# Designing a nanobody against a Bowmanella histidine kinase

The starting design is a 118-residue nanobody, modeled against a helical surface of a histidine kinase from Bowmanella. The target sequence may cover only one domain.

Target: MHSHQGPIHQLVHDARRPLNNISMQAEMLKLLAKKGADESQLIDAADKIVRYCKECSHILEAVSEQAEADGTGHPHNRAE

Starting nanobody: QVQLQESGGGLVQAGGSLRLSCAGSGRNSRIINAAWFRQAPGKEREFVSSIDWSGGLTVYRDSVKGRFTIARDNAANAVYLQMNSLKPEDTAVYYCAAEFSPDGDVYWGQGTQVTVSS

The two are predicted to dock like this:
Amino acid sequence: MHSHQGPIHQLVHDARRPLNNISMQAEMLKLLAKKGADESQLIDAADKIVRYCKECSHILEAVSEQAEADGTGHPHNRAE
Amino acid sequence: QVQLQESGGGLVQAGGSLRLSCAGSGRNSRIINAAWFRQAPGKEREFVSSIDWSGGLTVYRDSVKGRFTIARDNAANAVYLQMNSLKPEDTAVYYCAAEFSPDGDVYWGQGTQVTVSS
């Protein structure tokens, strides 16, 4: 399998960061729940997970836009 | 800017010990909650241990309980993973992750290789 999609490859790599952050916050949520932390701490951890999910969604939009640009052949400032 | 710097990995025989360190640096770089993850070749990254800001709450994956100890030194702005009774199945790249004050943003280290030979 040959990969010559540098910009899409970079965007996919960038998406790993919010996914890893979700994993970290989910493990913190489990720690807090296991130790009987109060409701506000649990909600805060969950809110951070939602924030990272939105970041991931934004990167996926950028992947879709890049795929459209590559597929249409439109020169998006390639002379730069 | 906030950075995490990992150290302490290496090659060790089964039954041996290693101590991993993870130090935070940069402006406004106080580590709040932290965790260690690991990733073996061809496998997904997996949770190892976590510690809260106070050091009073810790969690371990079942397979490392009793062998690994997570600790923190807030004066050094660092988190540690003491790994005893190492087994070949502990071989992986170990990653430190931490939330940083004041925003609670998560940062990850570059990873440090731990190789346990039989």

Residues are numbered sequentially along each chain, without an antibody numbering scheme. All structures and binding effects here are computed, and none has been tested by experiment.

The nanobody's framework residues F37, F47 and W108 lie against the target stretch from N20 to E27. In CDR1, N33 meets target M28, while CDR2 reaches target L31 and K35. From CDR3, A97 and V106 cover target M24, and E99 makes a hydrogen bond to target Q25 and a salt bridge to target K48.

Each step mutates the incumbent, the best design so far, and is judged against it.

## 1. What does S50→F do in CDR2?

The nanobody's S50 only grazes target M28 and L31. Phenylalanine here is expected to hurt, and the complex cannot be modeled reliably. The ring may need more room than the serine leaves.

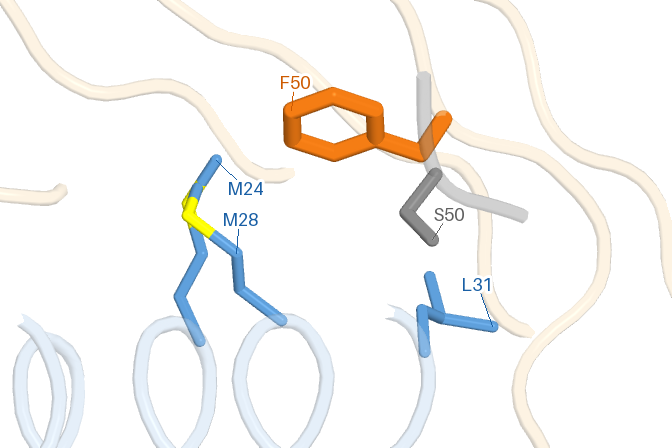
S50→F near target M24, M28 and L31, with the old side chain gray, the new one orange and target residues blue. Dashes in these pictures mark polar contacts in a single prediction; the text counts only contacts that most of the models share.

## 2. How does D105→A affect CDR3?

Binder D105 lightly touches target R51 and Y52. Predicted binding is about the same without its charge. Alanine makes no lasting contact, suggesting that the aspartate contributes little in this design.

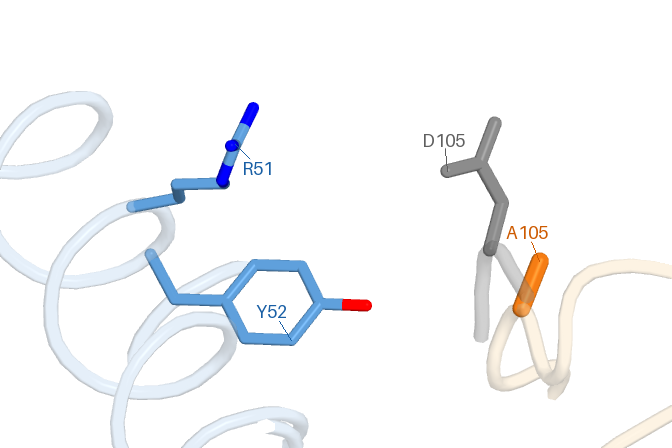
D105→A beside target R51 and Y52.

## 3. What comes of L57→K?

In CDR2, L57 rests against target L31 and K35. Lysine is predicted to diminish binding sharply, and no dependable pose emerges. It probably trades useful hydrophobic packing for a positive charge close to the target's own lysines.

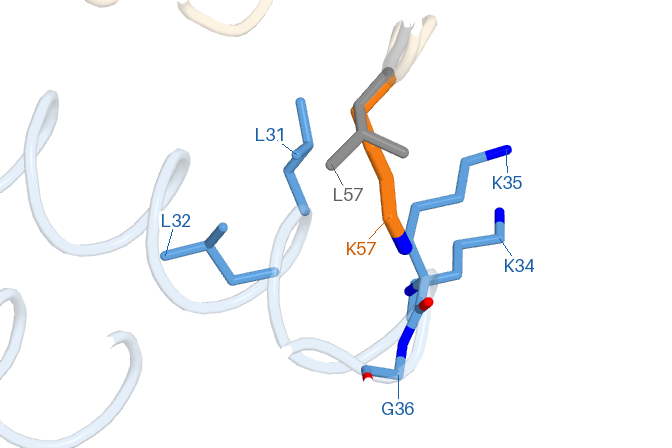
L57→K, overlaid on the earlier pose, with target L31, K34 and K35.

## 4. How does V106→W fare?

V106 in CDR3 lies against target N21 and M24. The mutation is expected to hurt, leaving the nanobody's placement uncertain. Tryptophan's large double ring may not fit so close to the helix.

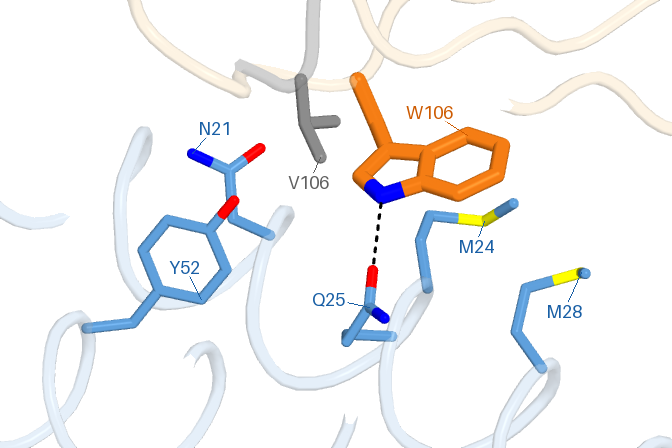
V106→W among target N21, M24, Q25, M28 and Y52.

## 5. What happens with N33→V?

N33 in CDR1 contacts target M28. Valine leaves predicted binding essentially unchanged. It reaches both target M24 and M28, while binder D52 and L57 gain contact with target K35 and K34, respectively. Binder F37 loses target E27, however, so gains and losses may cancel.

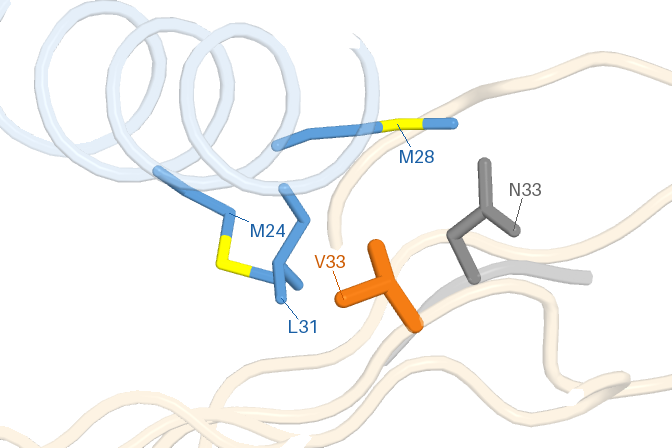
N33→V with target M24, M28 and L31.

## 6. What is the effect of S50→Y?

The incumbent still has serine here, just brushing target M28 and L31. Tyrosine is expected to hurt badly and yields no trustworthy pose. As with phenylalanine, crowding is plausible, and the hydroxyl makes the ring longer still.

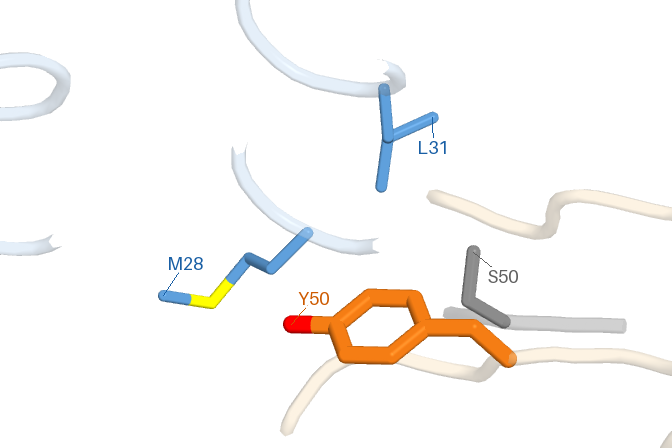
S50→Y beside target M28 and L31.

## 7. What does I51→Y do next door?

Binder I51 has only marginal contact with target L31. Tyrosine is predicted to diminish binding, with no clear docking arrangement. This position usually faces into a nanobody's core, so the ring may disturb the support for CDR2.

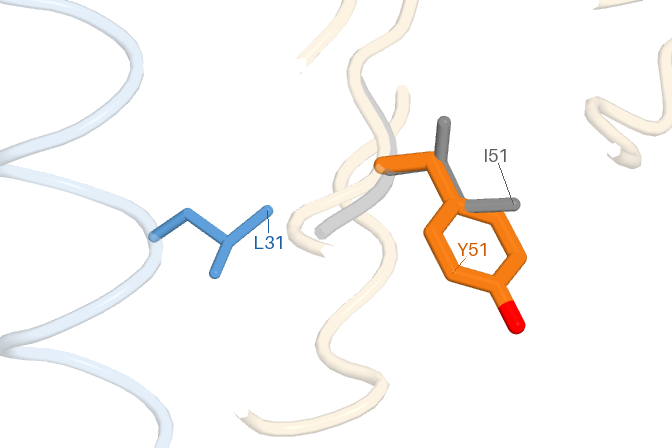
I51→Y, overlaid on the earlier pose, near target L31.

## 8. How does G104→E play out?

G104 in CDR3 sits at the fringe of target K48 and Y52. Glutamate is predicted to boost binding, and this variant becomes the incumbent. E104 forms a salt bridge with target K48, a likely source of the gain, since glycine has no side chain to offer that charge.

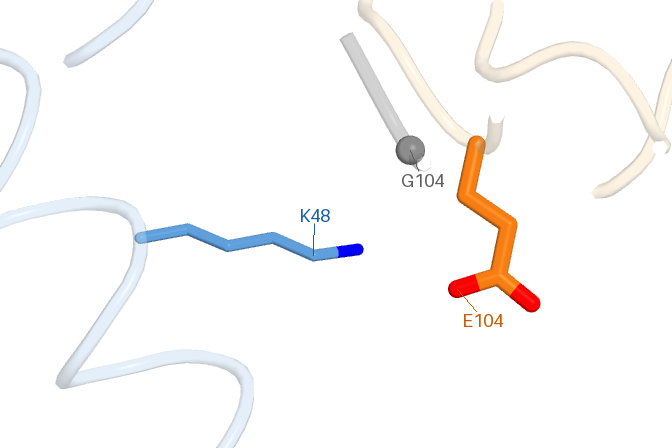
G104→E with target K48.

## 9. What follows from A35→I?

The small A35 in CDR1 touches target M24. Isoleucine is expected to hurt. Although it contacts target M24, E27 and M28, target Q25 loses its hydrogen bond to binder E99 and its packing with binder V106. This much added bulk may nudge CDR3 away from the helix.

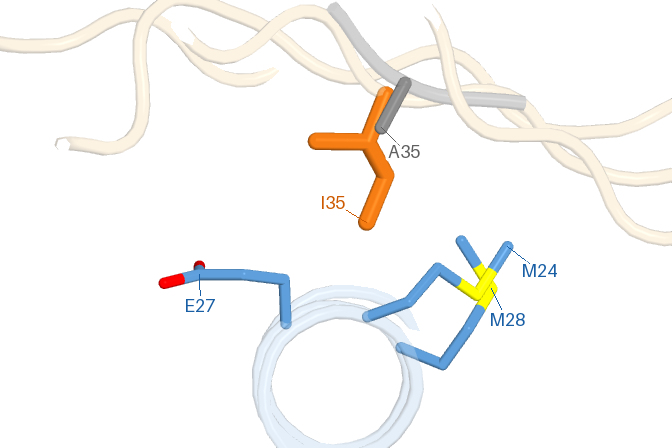
A35→I against target M24, E27 and M28.

## 10. How does A98→W affect the design?

A98, at the base of CDR3, scarcely reaches target M24. A large drop in binding is predicted, and the model finds no convincing pose. Tryptophan may distort the loop between A97 and E99, both of which engage the target.

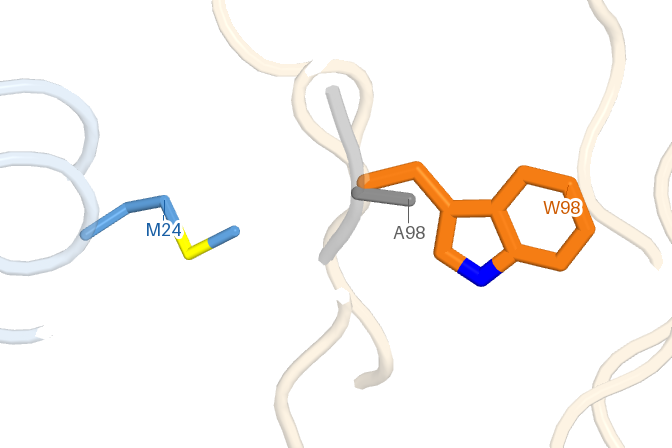
A98→W, overlaid on the earlier pose, near target M24.

## 11. What about A98→F?

The same alanine, in faint contact with target M24, now gives way to a single ring. This too is expected to hurt severely, and the pose is again unreliable. The two results suggest little room for aromatic side chains here.

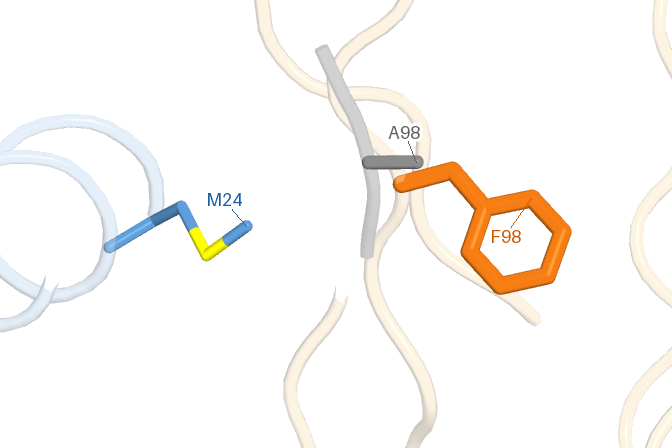
A98→F near target M24.

## 12. What changes with V106→T?

In the incumbent, V106 contacts target N21, M24 and Q25. The similarly shaped threonine makes no appreciable difference to predicted binding. It keeps the N21 and M24 packing and hydrogen-bonds to Q25, but binder E104 loses its salt bridge to target K48, perhaps offsetting the new bond.

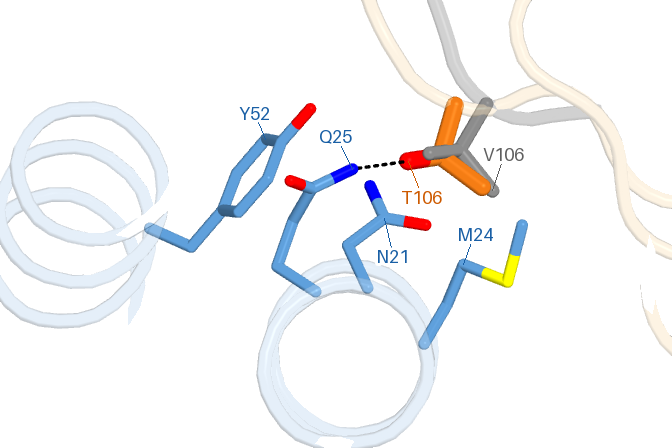
V106→T with target N21, M24, Q25 and Y52.

## 13. What does D105→E bring?

Binder D105 now makes only glancing contact with target R51. With glutamate, expected binding holds level, and aspartate stays. The longer side chain forms a salt bridge with target R51 and a hydrogen bond to target Y52. Such bonds may add little if they merely replace interactions with water.

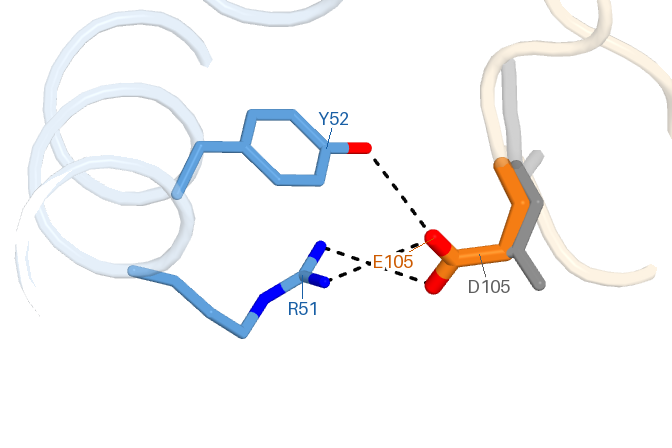
D105→E with target R51 and Y52.

## 14. How does S50→W turn out?

Binder S50 remains at the edge of target M28 and L31. Tryptophan is predicted to diminish binding greatly and gives no credible pose. With all three aromatics faring poorly, the serine's light contact probably does not signal a roomy cavity.

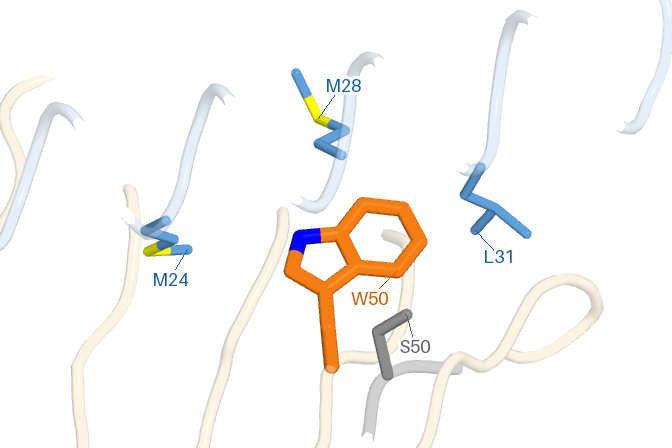
S50→W near target M24, M28 and L31.

## 15. What is the result of L57→F?

Binder L57 still leans on target L31 and K35. Phenylalanine is expected to help, and it joins E104 in the incumbent. The ring packs against target K35, while binder N33 picks up target L31 and binder V106 loses target Q25. Unlike the lysine tried earlier, it offers an uncharged face that may suit the hydrocarbon stem of K35.

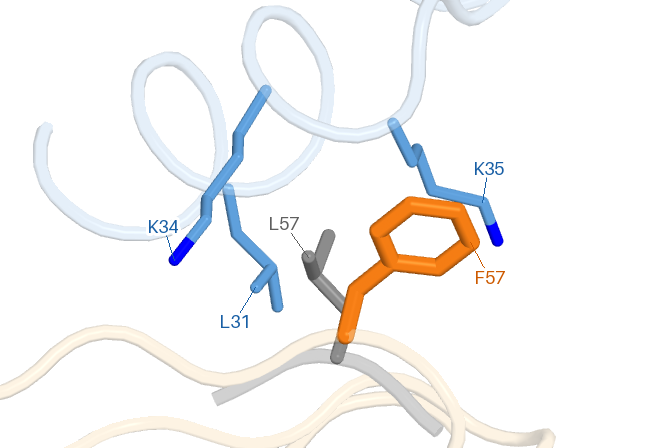
L57→F with target L31, K34 and K35.

## 16. What does D52→T do?

D52 in CDR2 touches target L31 and K35 and forms a salt bridge with the latter. Threonine is expected to hurt. It retains only the L31 contact. Binder F57 gains target L31 and V106 regains target Q25, but binder N33 loses L31 and T58 loses a backbone hydrogen bond to target K34. The missing charge pair is the likeliest cause.

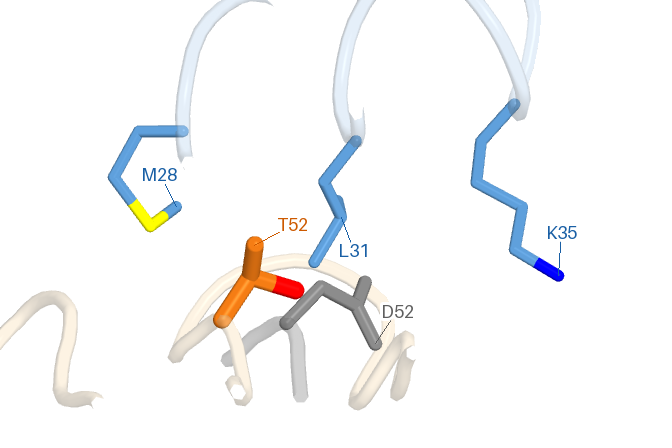
D52→T with target M28, L31 and K35.

## 17. And what about D52→K?

Here the aspartate that meets target L31 and pairs with K35 takes the opposite charge. Lysine is predicted to diminish binding steeply, and no firm pose is found. Repulsion from target K35 would explain why it fares worse than neutral threonine.

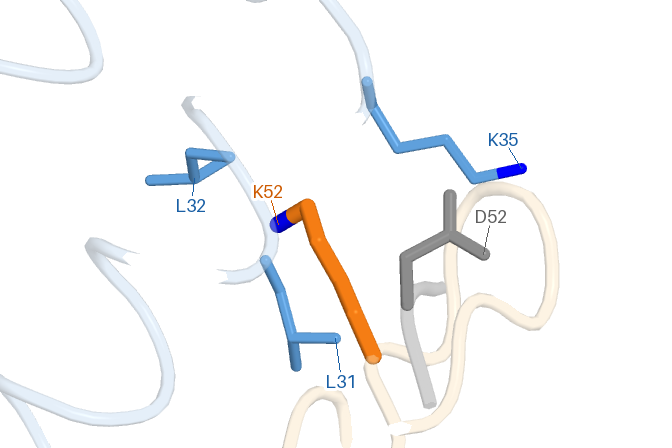
D52→K near target L31, L32 and K35.

## 18. How does A35→V compare?

Binder A35 still contacts target M24. Valine is predicted to boost binding and enters the incumbent. It reaches target M24, E27 and M28, as isoleucine did, but the hydrogen bond from binder E99 to target Q25 survives. Being one carbon smaller, it may fill the space without displacing CDR3.

Elsewhere, binder R45 switches from packing to hydrogen bonding with target N20, and binder F57 and V59 gain target L31 and K34, respectively. The contacts of binder N33 with target L31 and binder T58 with target K34 are lost.

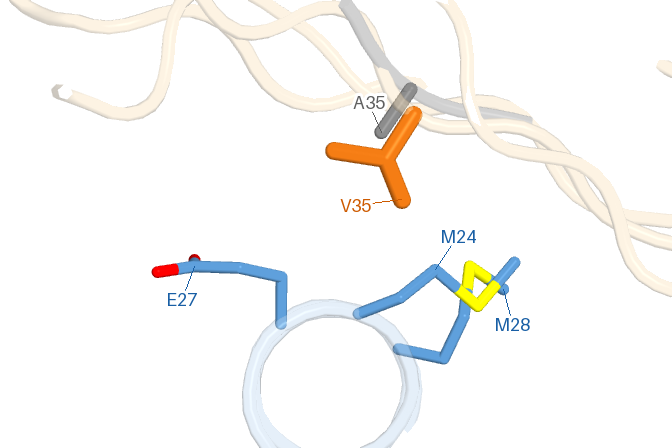
A35→V against target M24, E27 and M28.

## Which design comes out ahead?

The best design carries A35→V + L57→F + G104→E. It is predicted to bind far better than the starting nanobody, although its modeled interface is only moderately certain.

Final nanobody: QVQLQESGGGLVQAGGSLRLSCAGSGRNSRIINAVWFRQAPGKEREFVSSIDWSGGFTVYRDSVKGRFTIARDNAANAVYLQMNSLKPEDTAVYYCAAEFSPDEDVYWGQGTQVTVSS

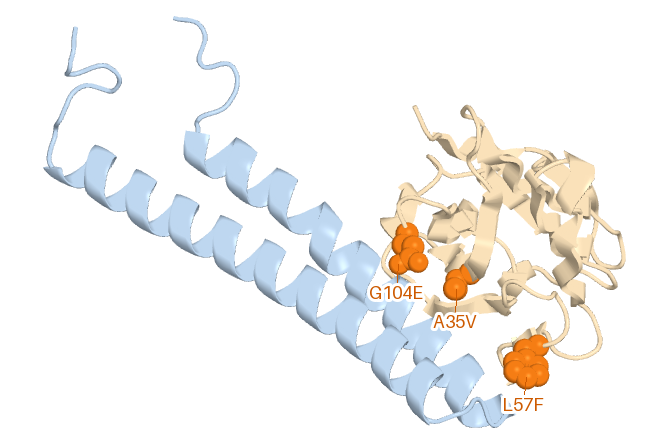
The final complex, with the target pale blue, the nanobody pale orange and the mutated side chains as orange spheres.

## What does this target want from a binder?

The predictions favor close-fitting hydrophobic cover along the helix bearing target M24, M28 and L31. In the final model, binder V35, F37, A97 and V106 surround target M24, while F37 and F47 rest on target E27. Binder F57 and V59 cover target L31 and its nearby lysines, and R45 and W108 engage target N20 and N21. Size matters: binder position 35 favors valine over both alanine and isoleucine, and position 106 accepts valine or threonine.

Acidic side chains are favored near the target's lysines. Binder E99 links target Q25 and K48 in both the starting and final models, and replacing D52 is predicted to be costly. Glutamate at binder position 104 is also favored. The salt bridges of D52 and E104 are not among the final model's main contacts, however, so those pairings are less certain. Binder D105 ends up bonded to target R17 and Y52, yet earlier changes there made little predicted difference.

The predictions argue against lysine at binder positions 52 and 57, near target K35, and against the bulky aromatics tried at 50, 51, 98 and 106. They favor added bulk only where it appears to fit and leaves the neighboring polar bonds of CDR3 intact.